# Editing a minibinder against a cyclic nucleotide-binding domain

The target is a cyclic nucleotide-binding domain-containing protein from unclassified Spirochaetota.

Target sequence: MDADTADIIKGIEGLNQLDDDGIAAIASASSLHSVPEGTMFFEADDVSGDVYFVISGIVGVSTSSPETKAPLRIDYTELLILRSGTIFGELSFLDGTRRSLTAVARERTLVLRLDGQLLKAVCDSNAFVGRAVYALLGKAAARAAKDVSMELRNLLAARS

Starting binder sequence: SDDEDLEELERLIERLEREPSFTTVLQIAYLIARIIRKLLEKHPEFANNPELRSNVDRFIEAMIIAVGHGNLSKVREVVEAARELLELMRELSS

The two are predicted to dock like this:
Amino acid sequence: MDADTADIIKGIEGLNQLDDDGIAAIASASSLHSVPEGTMFFEADDVSGDVYFVISGIVGVSTSSPETKAPLRIDYTELLILRSGTIFGELSFLDGTRRSLTAVARERTLVLRLDGQLLKAVCDSNAFVGRAVYALLGKAAARAAKDVSMELRNLLAARS
Amino acid sequence: SDDEDLEELERLIERLEREPSFTTVLQIAYLIARIIRKLLEKHPEFANNPELRSNVDRFIEAMIIAVGHGNLSKVREVVEAARELLELMRELSS
Repeated sequence: MDADTADIIKGIEGLNQLDDDGIAAIASASSLHSVPEGTMFFEADDVSGDVYFVISGIVGVSTSSPETKAPLRIDYTELLILRSGTIFGELSFLDGTRRSLTAVARERTLVLRLDGQLLKAVCDSNAFVGRAVYALLGKAAARAAKDVSMELRNLLAARS
Repeated sequence: SDDEDLEELERLIERLEREPSFTTVLQIAYLIARIIRKLLEKHPEFANNPELRSNVDRFIEAMIIAVGHGNLSKVREVVEAARELLELMRELSS
């Protein structure tokens, strides 16, 4: 882990109250990845719990049918366009379930990847870090639910 | 082809009932939005249908409680709301 990783983590809203040891612990679970367009971060039915923070670029999230084993390519993908400052992958980390969505780079994208097993271990071993991380990821989950709720209401309101 | 989104929604609701998952709840929500968008493209008057608006509000409330409050035990309410919405959207699509 290098100083750039620690600096990125310090800049994430909700983690700025952690001391240097807490930041270093999270950094030890993290790595930087610059990936080309089309790179799949995860796909539906994956058993993975890694959490990602978008530093730059664009991530598209899509649905897939378990029976076809292919992501659904629907207009809704534009509502799942994730840009710099966004966390994704948090739901499988939070509830321990398989991925239900597919996440793909829509252009060259730089992410901070938080290894799910290492991140869980860090959170379990340091209650202050764990509280901060779970609060951050809980807010990300709430924002995701709120975003789709607004989309649903906007569909009906725009037509009235 | 025809009604593929409605059949996919039914499969996802059954999956959610067997294996509660926040990600499946959001997958269902996005698919519902897609179905409603297509329905309103063909029948704009349904935006003011009181049963559709009520069922969407019930689904949103259930989703916020389950996912937004991190309460996986409340996924059953999402299943119930999604089923009612599926049946209504099937009726409106026919």

All structures and outcomes here come from a structural model, so they are plausible predictions that no experiment has checked.

## F to L at position 22, Y to L at position 30, A to V at position 33

These binder positions lie in helix 2. F22 touches target L91 and D95, Y30 meets target L80 and V148, and A33 meets target L152.

The candidate is predicted to bind better and becomes the parent sequence. L22 keeps the old contacts, L30 touches target T63, L79, L80 and L101, and V33 reaches target L79, E151, L152 and L155. Aliphatic side chains probably suit this leucine-rich surface, though no edit can be credited alone.

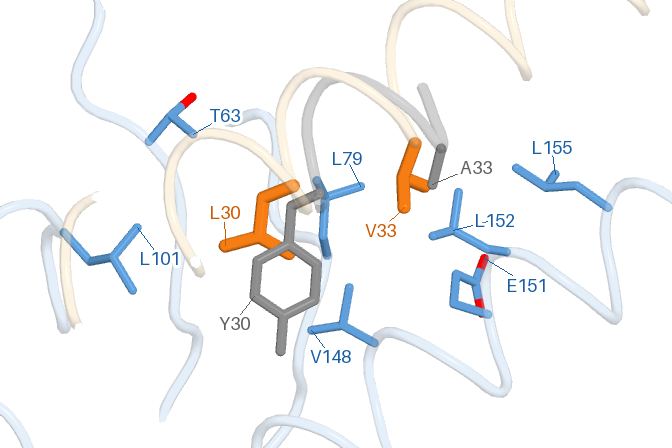
Y to L at position 30 and A to V at position 33, with old side chains gray, new ones orange, and target residues including L79, L101 and L152 blue. Here and below, any dashes link polar atoms that lie close in one sampled model; some don't hold up in repeat predictions, and the text doesn't count them.

## V to G at position 67

Binder V67, in helix 4, rests against target L91, A141 and A145.

The modelled interaction gets weaker. G67 only grazes target A142. Glycine likely leaves a hydrophobic gap and may also loosen the helix.

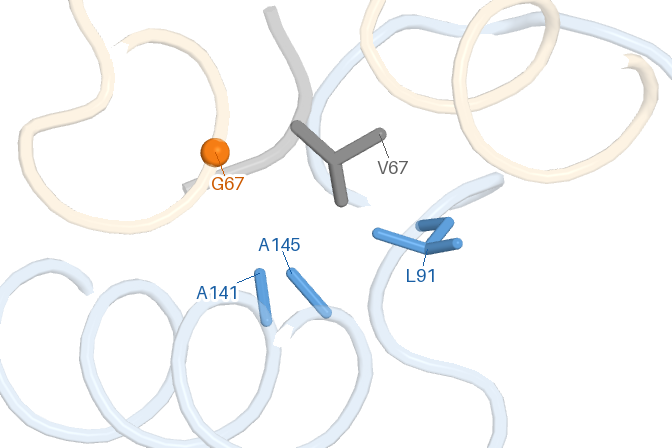
V to G at position 67, beside target L91, A141 and A145.

## I to Y at position 36, V to W at position 56, L to Q at position 72

Binder I36 in helix 2 touches target L155, V56 in helix 4 meets target L152 and L156, and loop residue L72 brushes target D95.

This candidate is a much poorer predicted binder. The model cannot place it reliably, leaving no contacts to interpret. The aromatic rings may crowd the target's leucines.

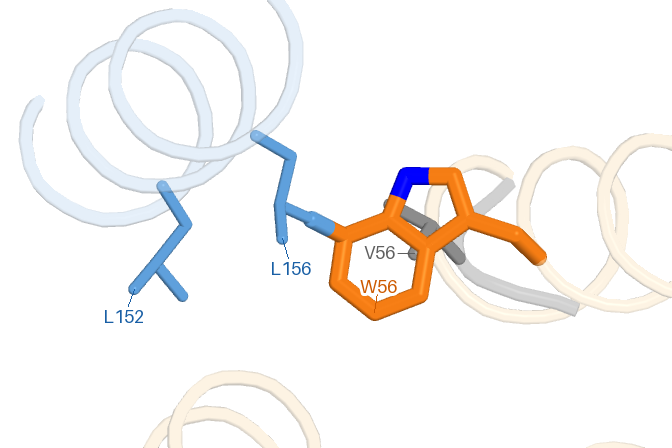
V to W at position 56, beside target L152 and L156.

## R to W at position 15, T to Y at position 24, L to W at position 26

Binder R15, in helix 1, forms a salt bridge with target D45. In helix 2, T24 hydrogen-bonds to target S100, and L26 lies against target L91, A144 and V148.

Predicted binding is far worse. Neither W15 nor Y24 holds a contact, while W26 keeps its neighbours and adds target L80. Binder S21 loses target T97, suggesting that the added bulk displaces the start of helix 2.

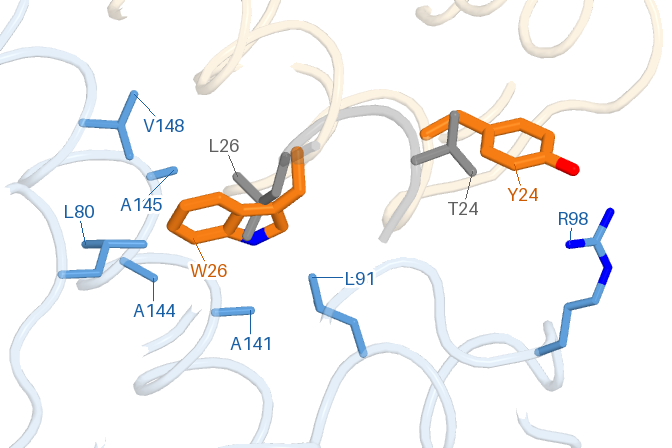
L to W at position 26 and T to Y at position 24, near target L80, L91, R98 and V148.

## L to F at position 30, I to W at position 32, L to Y at position 52

Binder L30 touches target T63, L79, L80 and L101. I32, also in helix 2, skims target L152, and L52 in helix 4 meets target L156.

The result is a poorer predicted binder. F30 trades target T63 for V148, W32 meets target L152, and Y52 retains target L156. The links from binder R15 and S21 to target D45 and T97 break, perhaps because the rings shift the binder.

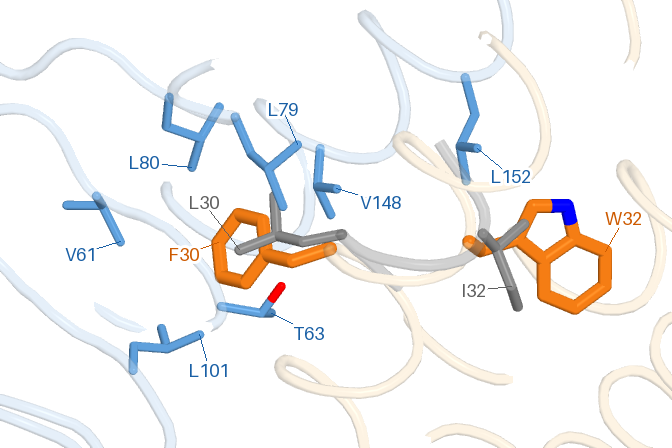
L to F at position 30 and I to W at position 32, near target L79, L80, L101 and L152.

## I to A at position 36, I to R at position 60

Binder I36 touches target L155, while I60 in helix 4 lies against target S149, L152 and R153.

The modelled interaction is about as strong as before, and the parent sequence stays. A36 scarcely reaches target L155. R60 keeps the old neighbours and hydrogen-bonds to target S149, but brings positive charge near target R153, which loses its salt bridge with binder D57. Gains and losses may cancel.

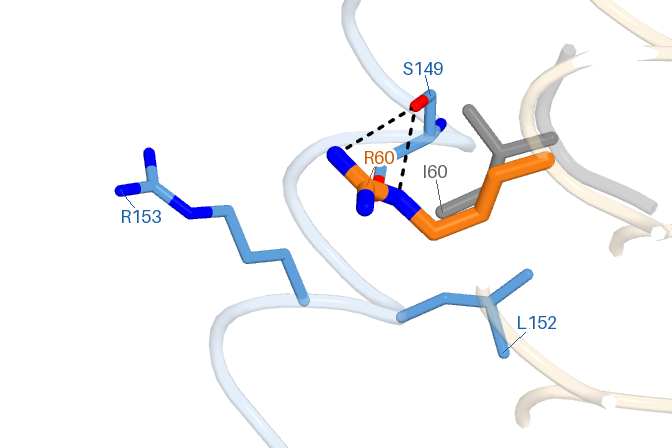
I to R at position 60, beside target S149, L152 and R153.

## R to Y at position 15

Binder R15 pairs with target D45 but also sits near the positive target R98.

Predicted binding hardly changes, and the edit is not kept. Y15 makes no lasting contact. The salt bridge seems dispensable, possibly because repulsion from target R98 offsets it.

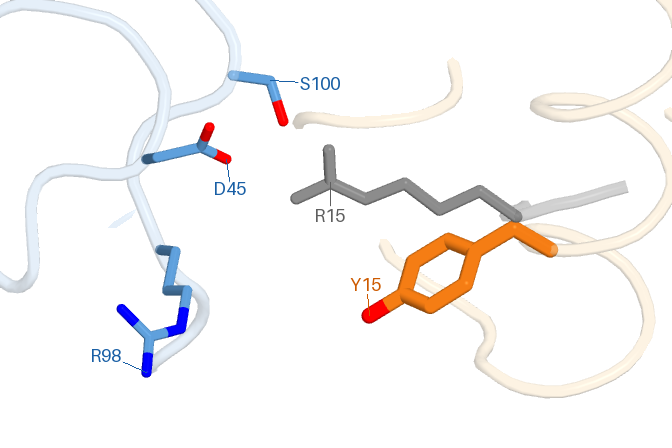
R to Y at position 15, near target D45, R98 and S100.

## E to Y at position 8, T to S at position 23

Binder E8, in helix 1, has no stable target contact. T23, in helix 2, touches target L91 and hydrogen-bonds to target S100.

The modelled interaction gets stronger, making this candidate the parent sequence. Y8 lies along the target's S64, S65 and P66 loop and hydrogen-bonds to the S64 backbone. S23 keeps its bonds to target S100 and adds the target R98 backbone. A new foothold for helix 1 and a closer fit for serine could both contribute.

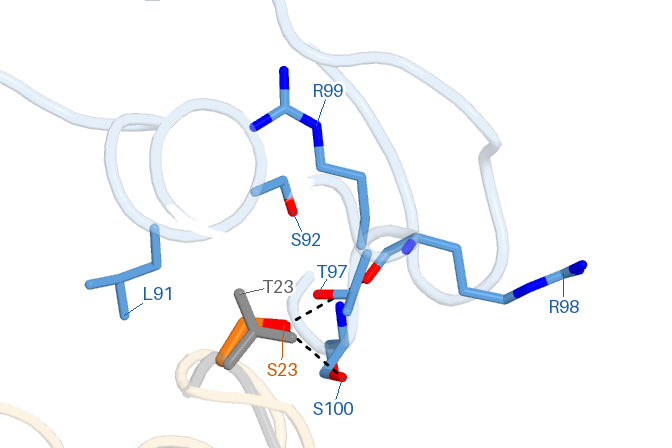
T to S at position 23, near target L91, R98 and S100.

## Q to F at position 27, M to I at position 63

Binder Q27, in helix 2, touches target T63, S100 and L101 and hydrogen-bonds to the S100 backbone. M63, in helix 4, meets target V148 and S149.

The candidate is predicted to bind about equally well and is set aside. F27 keeps the neighbours without the hydrogen bond, and I63 makes only glancing contact. The ring's surface may compensate for these losses.

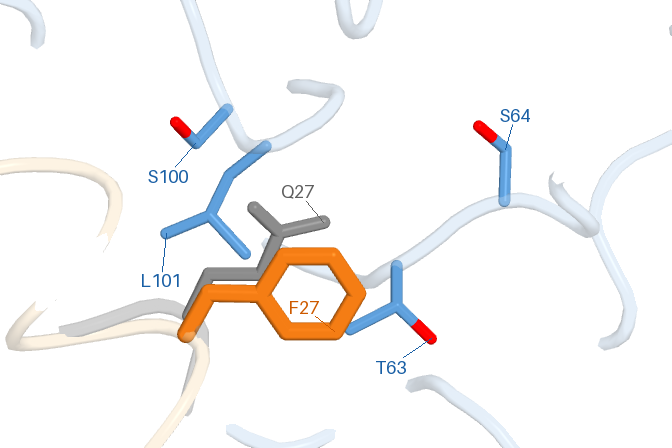
Q to F at position 27, beside target T63, S100 and L101.

## Q to E at position 27

The parent sequence still has Q27 against target T63, S100 and L101, bonded to the S100 backbone.

This candidate is a better predicted binder and takes over as the parent sequence. E27 keeps those neighbours and hydrogen-bonds to the target's S64 backbone and S100 side chain. A carboxylate is a strong hydrogen-bond acceptor, which probably helps it bridge the two loops.

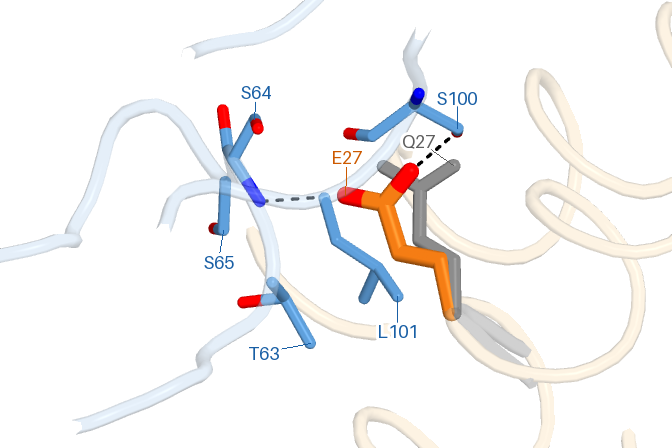
Q to E at position 27, near target T63, S64, S100 and L101.

## R to P at position 34, G to A at position 68

Binder R34, in helix 2, now forms a salt bridge with target E67. G68, in helix 4, lightly touches target G138, A141, A142 and A145.

The candidate is predicted to bind worse. P34 meets target L79 but cannot form the salt bridge, and A68 has no persistent contact. Proline also lacks the backbone hydrogen a helix needs, so it may distort helix 2.

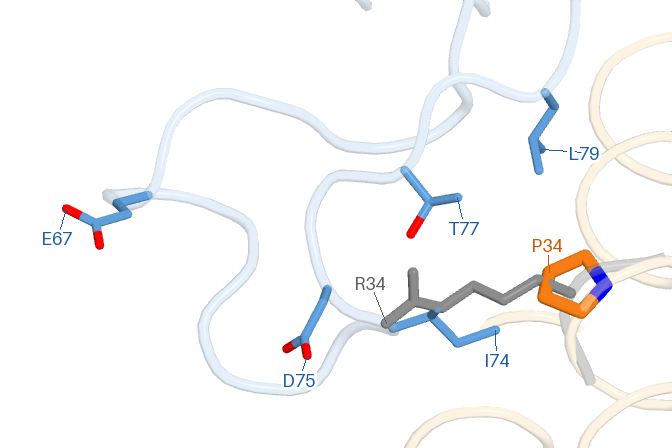
R to P at position 34, near target E67, T77 and L79.

## L to V at position 52

Binder L52 rests on target L156 from helix 4.

The modelled interaction is essentially unchanged, so leucine stays. V52 hardly reaches target L156, while binder L40 and A47 pick up target R159. This edge of the interface appears forgiving of a smaller side chain.

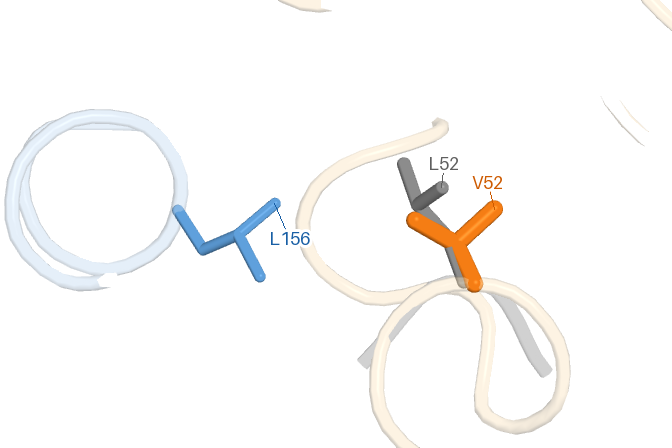
L to V at position 52, beside target L156.

## S to V at position 21

Binder S21, in the loop before helix 2, touches and hydrogen-bonds to target T97.

The modelled interaction gets much weaker. V21 still touches target T97 but has no hydroxyl to bond with it. Farther away, binder Y8 loses target S65 and binder R15 loses target D45. Serine likely positions this junction, and may also cap the helix.

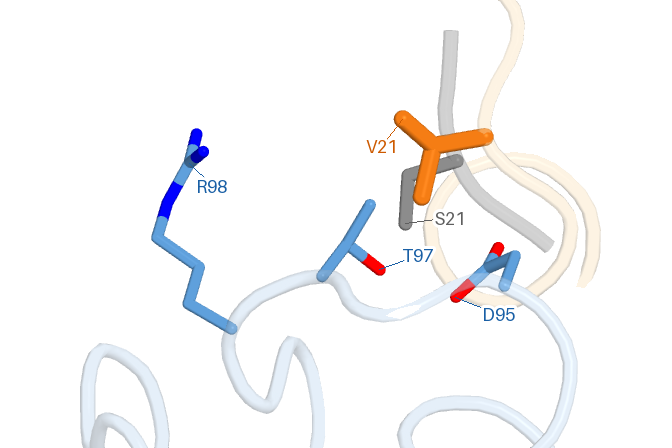
S to V at position 21, near target D95, T97 and R98.

## E to Q at position 4

Binder E4, in helix 1, touches target E67, placing negative charges close together.

Predicted binding stays level, and the parent sequence is retained. Q4 removes the like charge but only brushes target E67, and binder Y8 loses its bond to target S64. Any relief from repulsion seems small or offset.

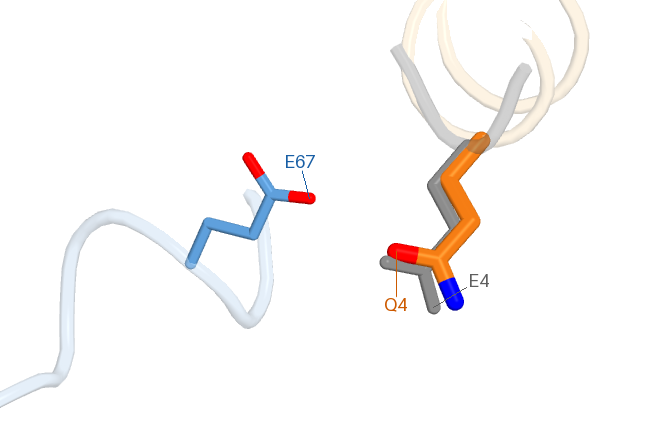
E to Q at position 4, beside target E67.

## E to N at position 4, I to M at position 36

Binder E4 sits against target E67, and I36 against target L155.

The candidate is a comparable predicted binder and is not carried forward. N4 hydrogen-bonds to target E67, while M36 switches to target L156. Position 4 again seems to matter little, and methionine may simply exchange one hydrophobic contact for another.

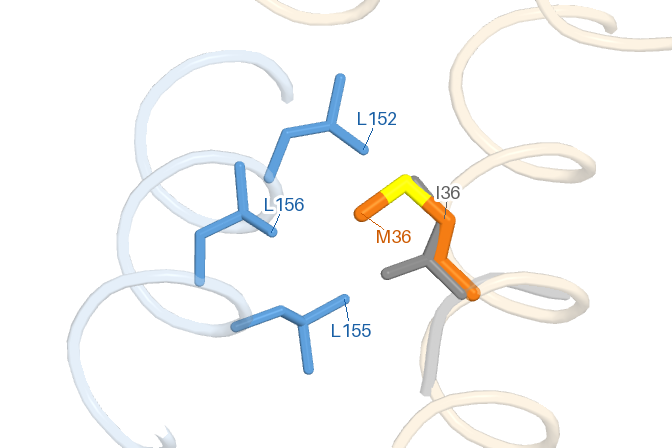
I to M at position 36, near target L152, L155 and L156.

## Y to R at position 8, M to I at position 63

Binder Y8 covers target S64, S65 and P66, and M63 touches target A145 and S149.

This candidate is predicted to bind far worse. R8 hydrogen-bonds to target T63 instead, I63 makes faint contacts, and binder E27 loses its bond to target S64. Since I63 was tolerated alongside F27, losing the tyrosine is the likelier cause, though it is not tested alone.

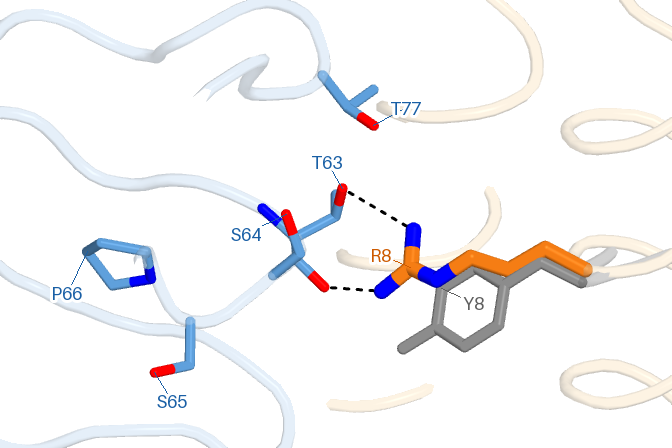
Y to R at position 8, near target T63, S64, S65 and P66.

## L to F at position 26, L to W at position 30, I to L at position 64

Binder L26 touches target L91, L101, A144 and V148, and L30 touches target S62, L79, L80 and V148. I64, in helix 4, grazes target S149.

A much weaker modelled interaction results. F26 loses target L101 and V148 while gaining A145, W30 gives up target S62 and L79 for E151, and L64 meets target A145. Binder S23 also loses its bond to target S100. The rings are probably too large for this central patch.

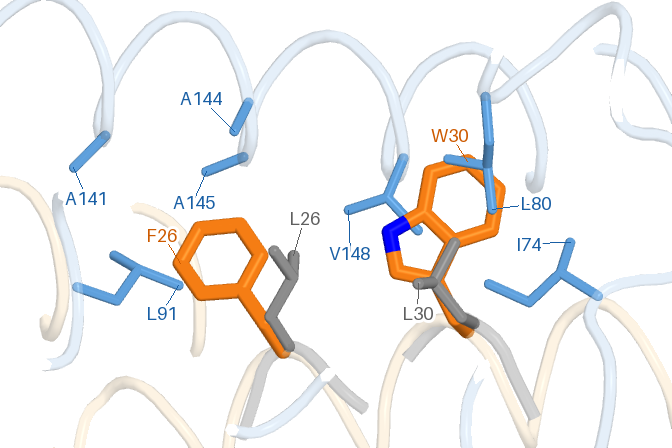
L to F at position 26 and L to W at position 30, near target L80, L91, A144 and V148.

## Y to H at position 8, I to L at position 32, D to W at position 57

Binder Y8 lies along target S64 to P66, I32 skims target L152, and D57 in helix 4 forms a salt bridge with target R153.

The candidate is a poorer predicted binder. H8 only brushes target T63 and S64, L32 remains marginal, and W57 touches target R153 without the charge pairing. Losing the loop contact, the salt bridge or both may explain this.

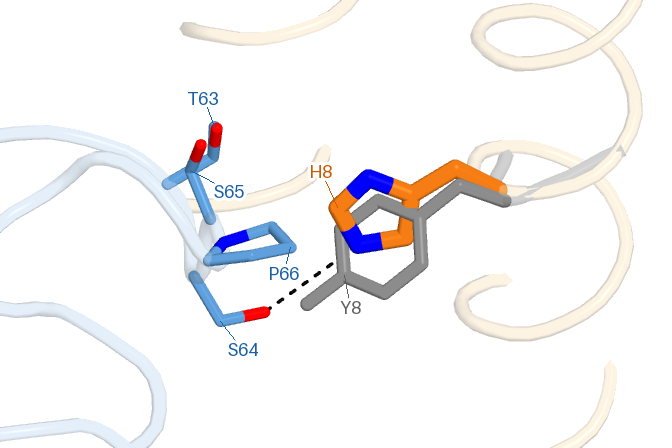
Y to H at position 8, near target T63, S64, S65 and P66.

## The resulting design

The best design overall is the last parent sequence, which carries Y8, L22, S23, E27, L30 and V33. It is predicted to bind far better than the starting binder, and its modelled interface is confident.

Final binder sequence: SDDEDLEYLERLIERLEREPSLSTVLEIALLIVRIIRKLLEKHPEFANNPELRSNVDRFIEAMIIAVGHGNLSKVREVVEAARELLELMRELSS

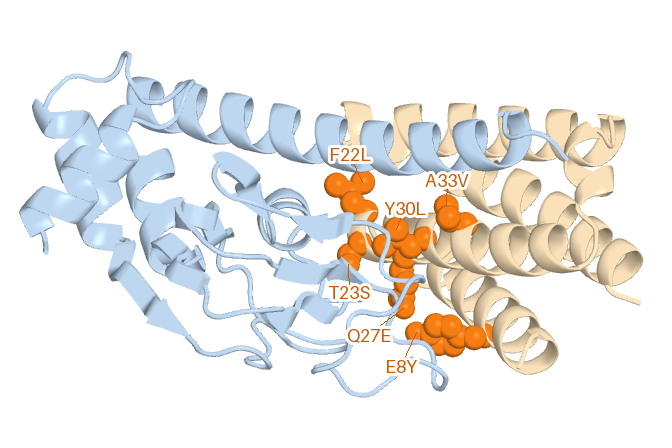
The whole final complex, with the target pale blue, the binder pale orange and side chains that differ from the start as orange spheres.

## What this target wants from a binder

The predictions favor medium-sized aliphatic side chains at the centre. Binder L22, L26, L30, V33 and V67 cover a surface that includes target L79, L80, L91, L101, A145, V148 and L152. Binder I36, V56 and I60 extend this cover along the target's L152, L155 and L156.

At the target's loops, the predictions favor well-placed hydrogen bonds: binder S21 to target T97, binder S23 to target S100, and binder E27 to target S64 and S100. Tyrosine at binder position 8 appears to suit the target's S64 to P66 stretch. Salt bridges from binder R34 and D57 to target E67 and R153 may help, whereas binder positions 4, 15 and 52 look more tolerant.

The clearest things to avoid, judging from single edits, are losing the hydroxyl at binder position 21 and the hydrophobic side chain at 67. Combined edits also argue, less directly, against aromatic bulk at binder positions 26, 30, 36 and 56, and against proline within helix 2.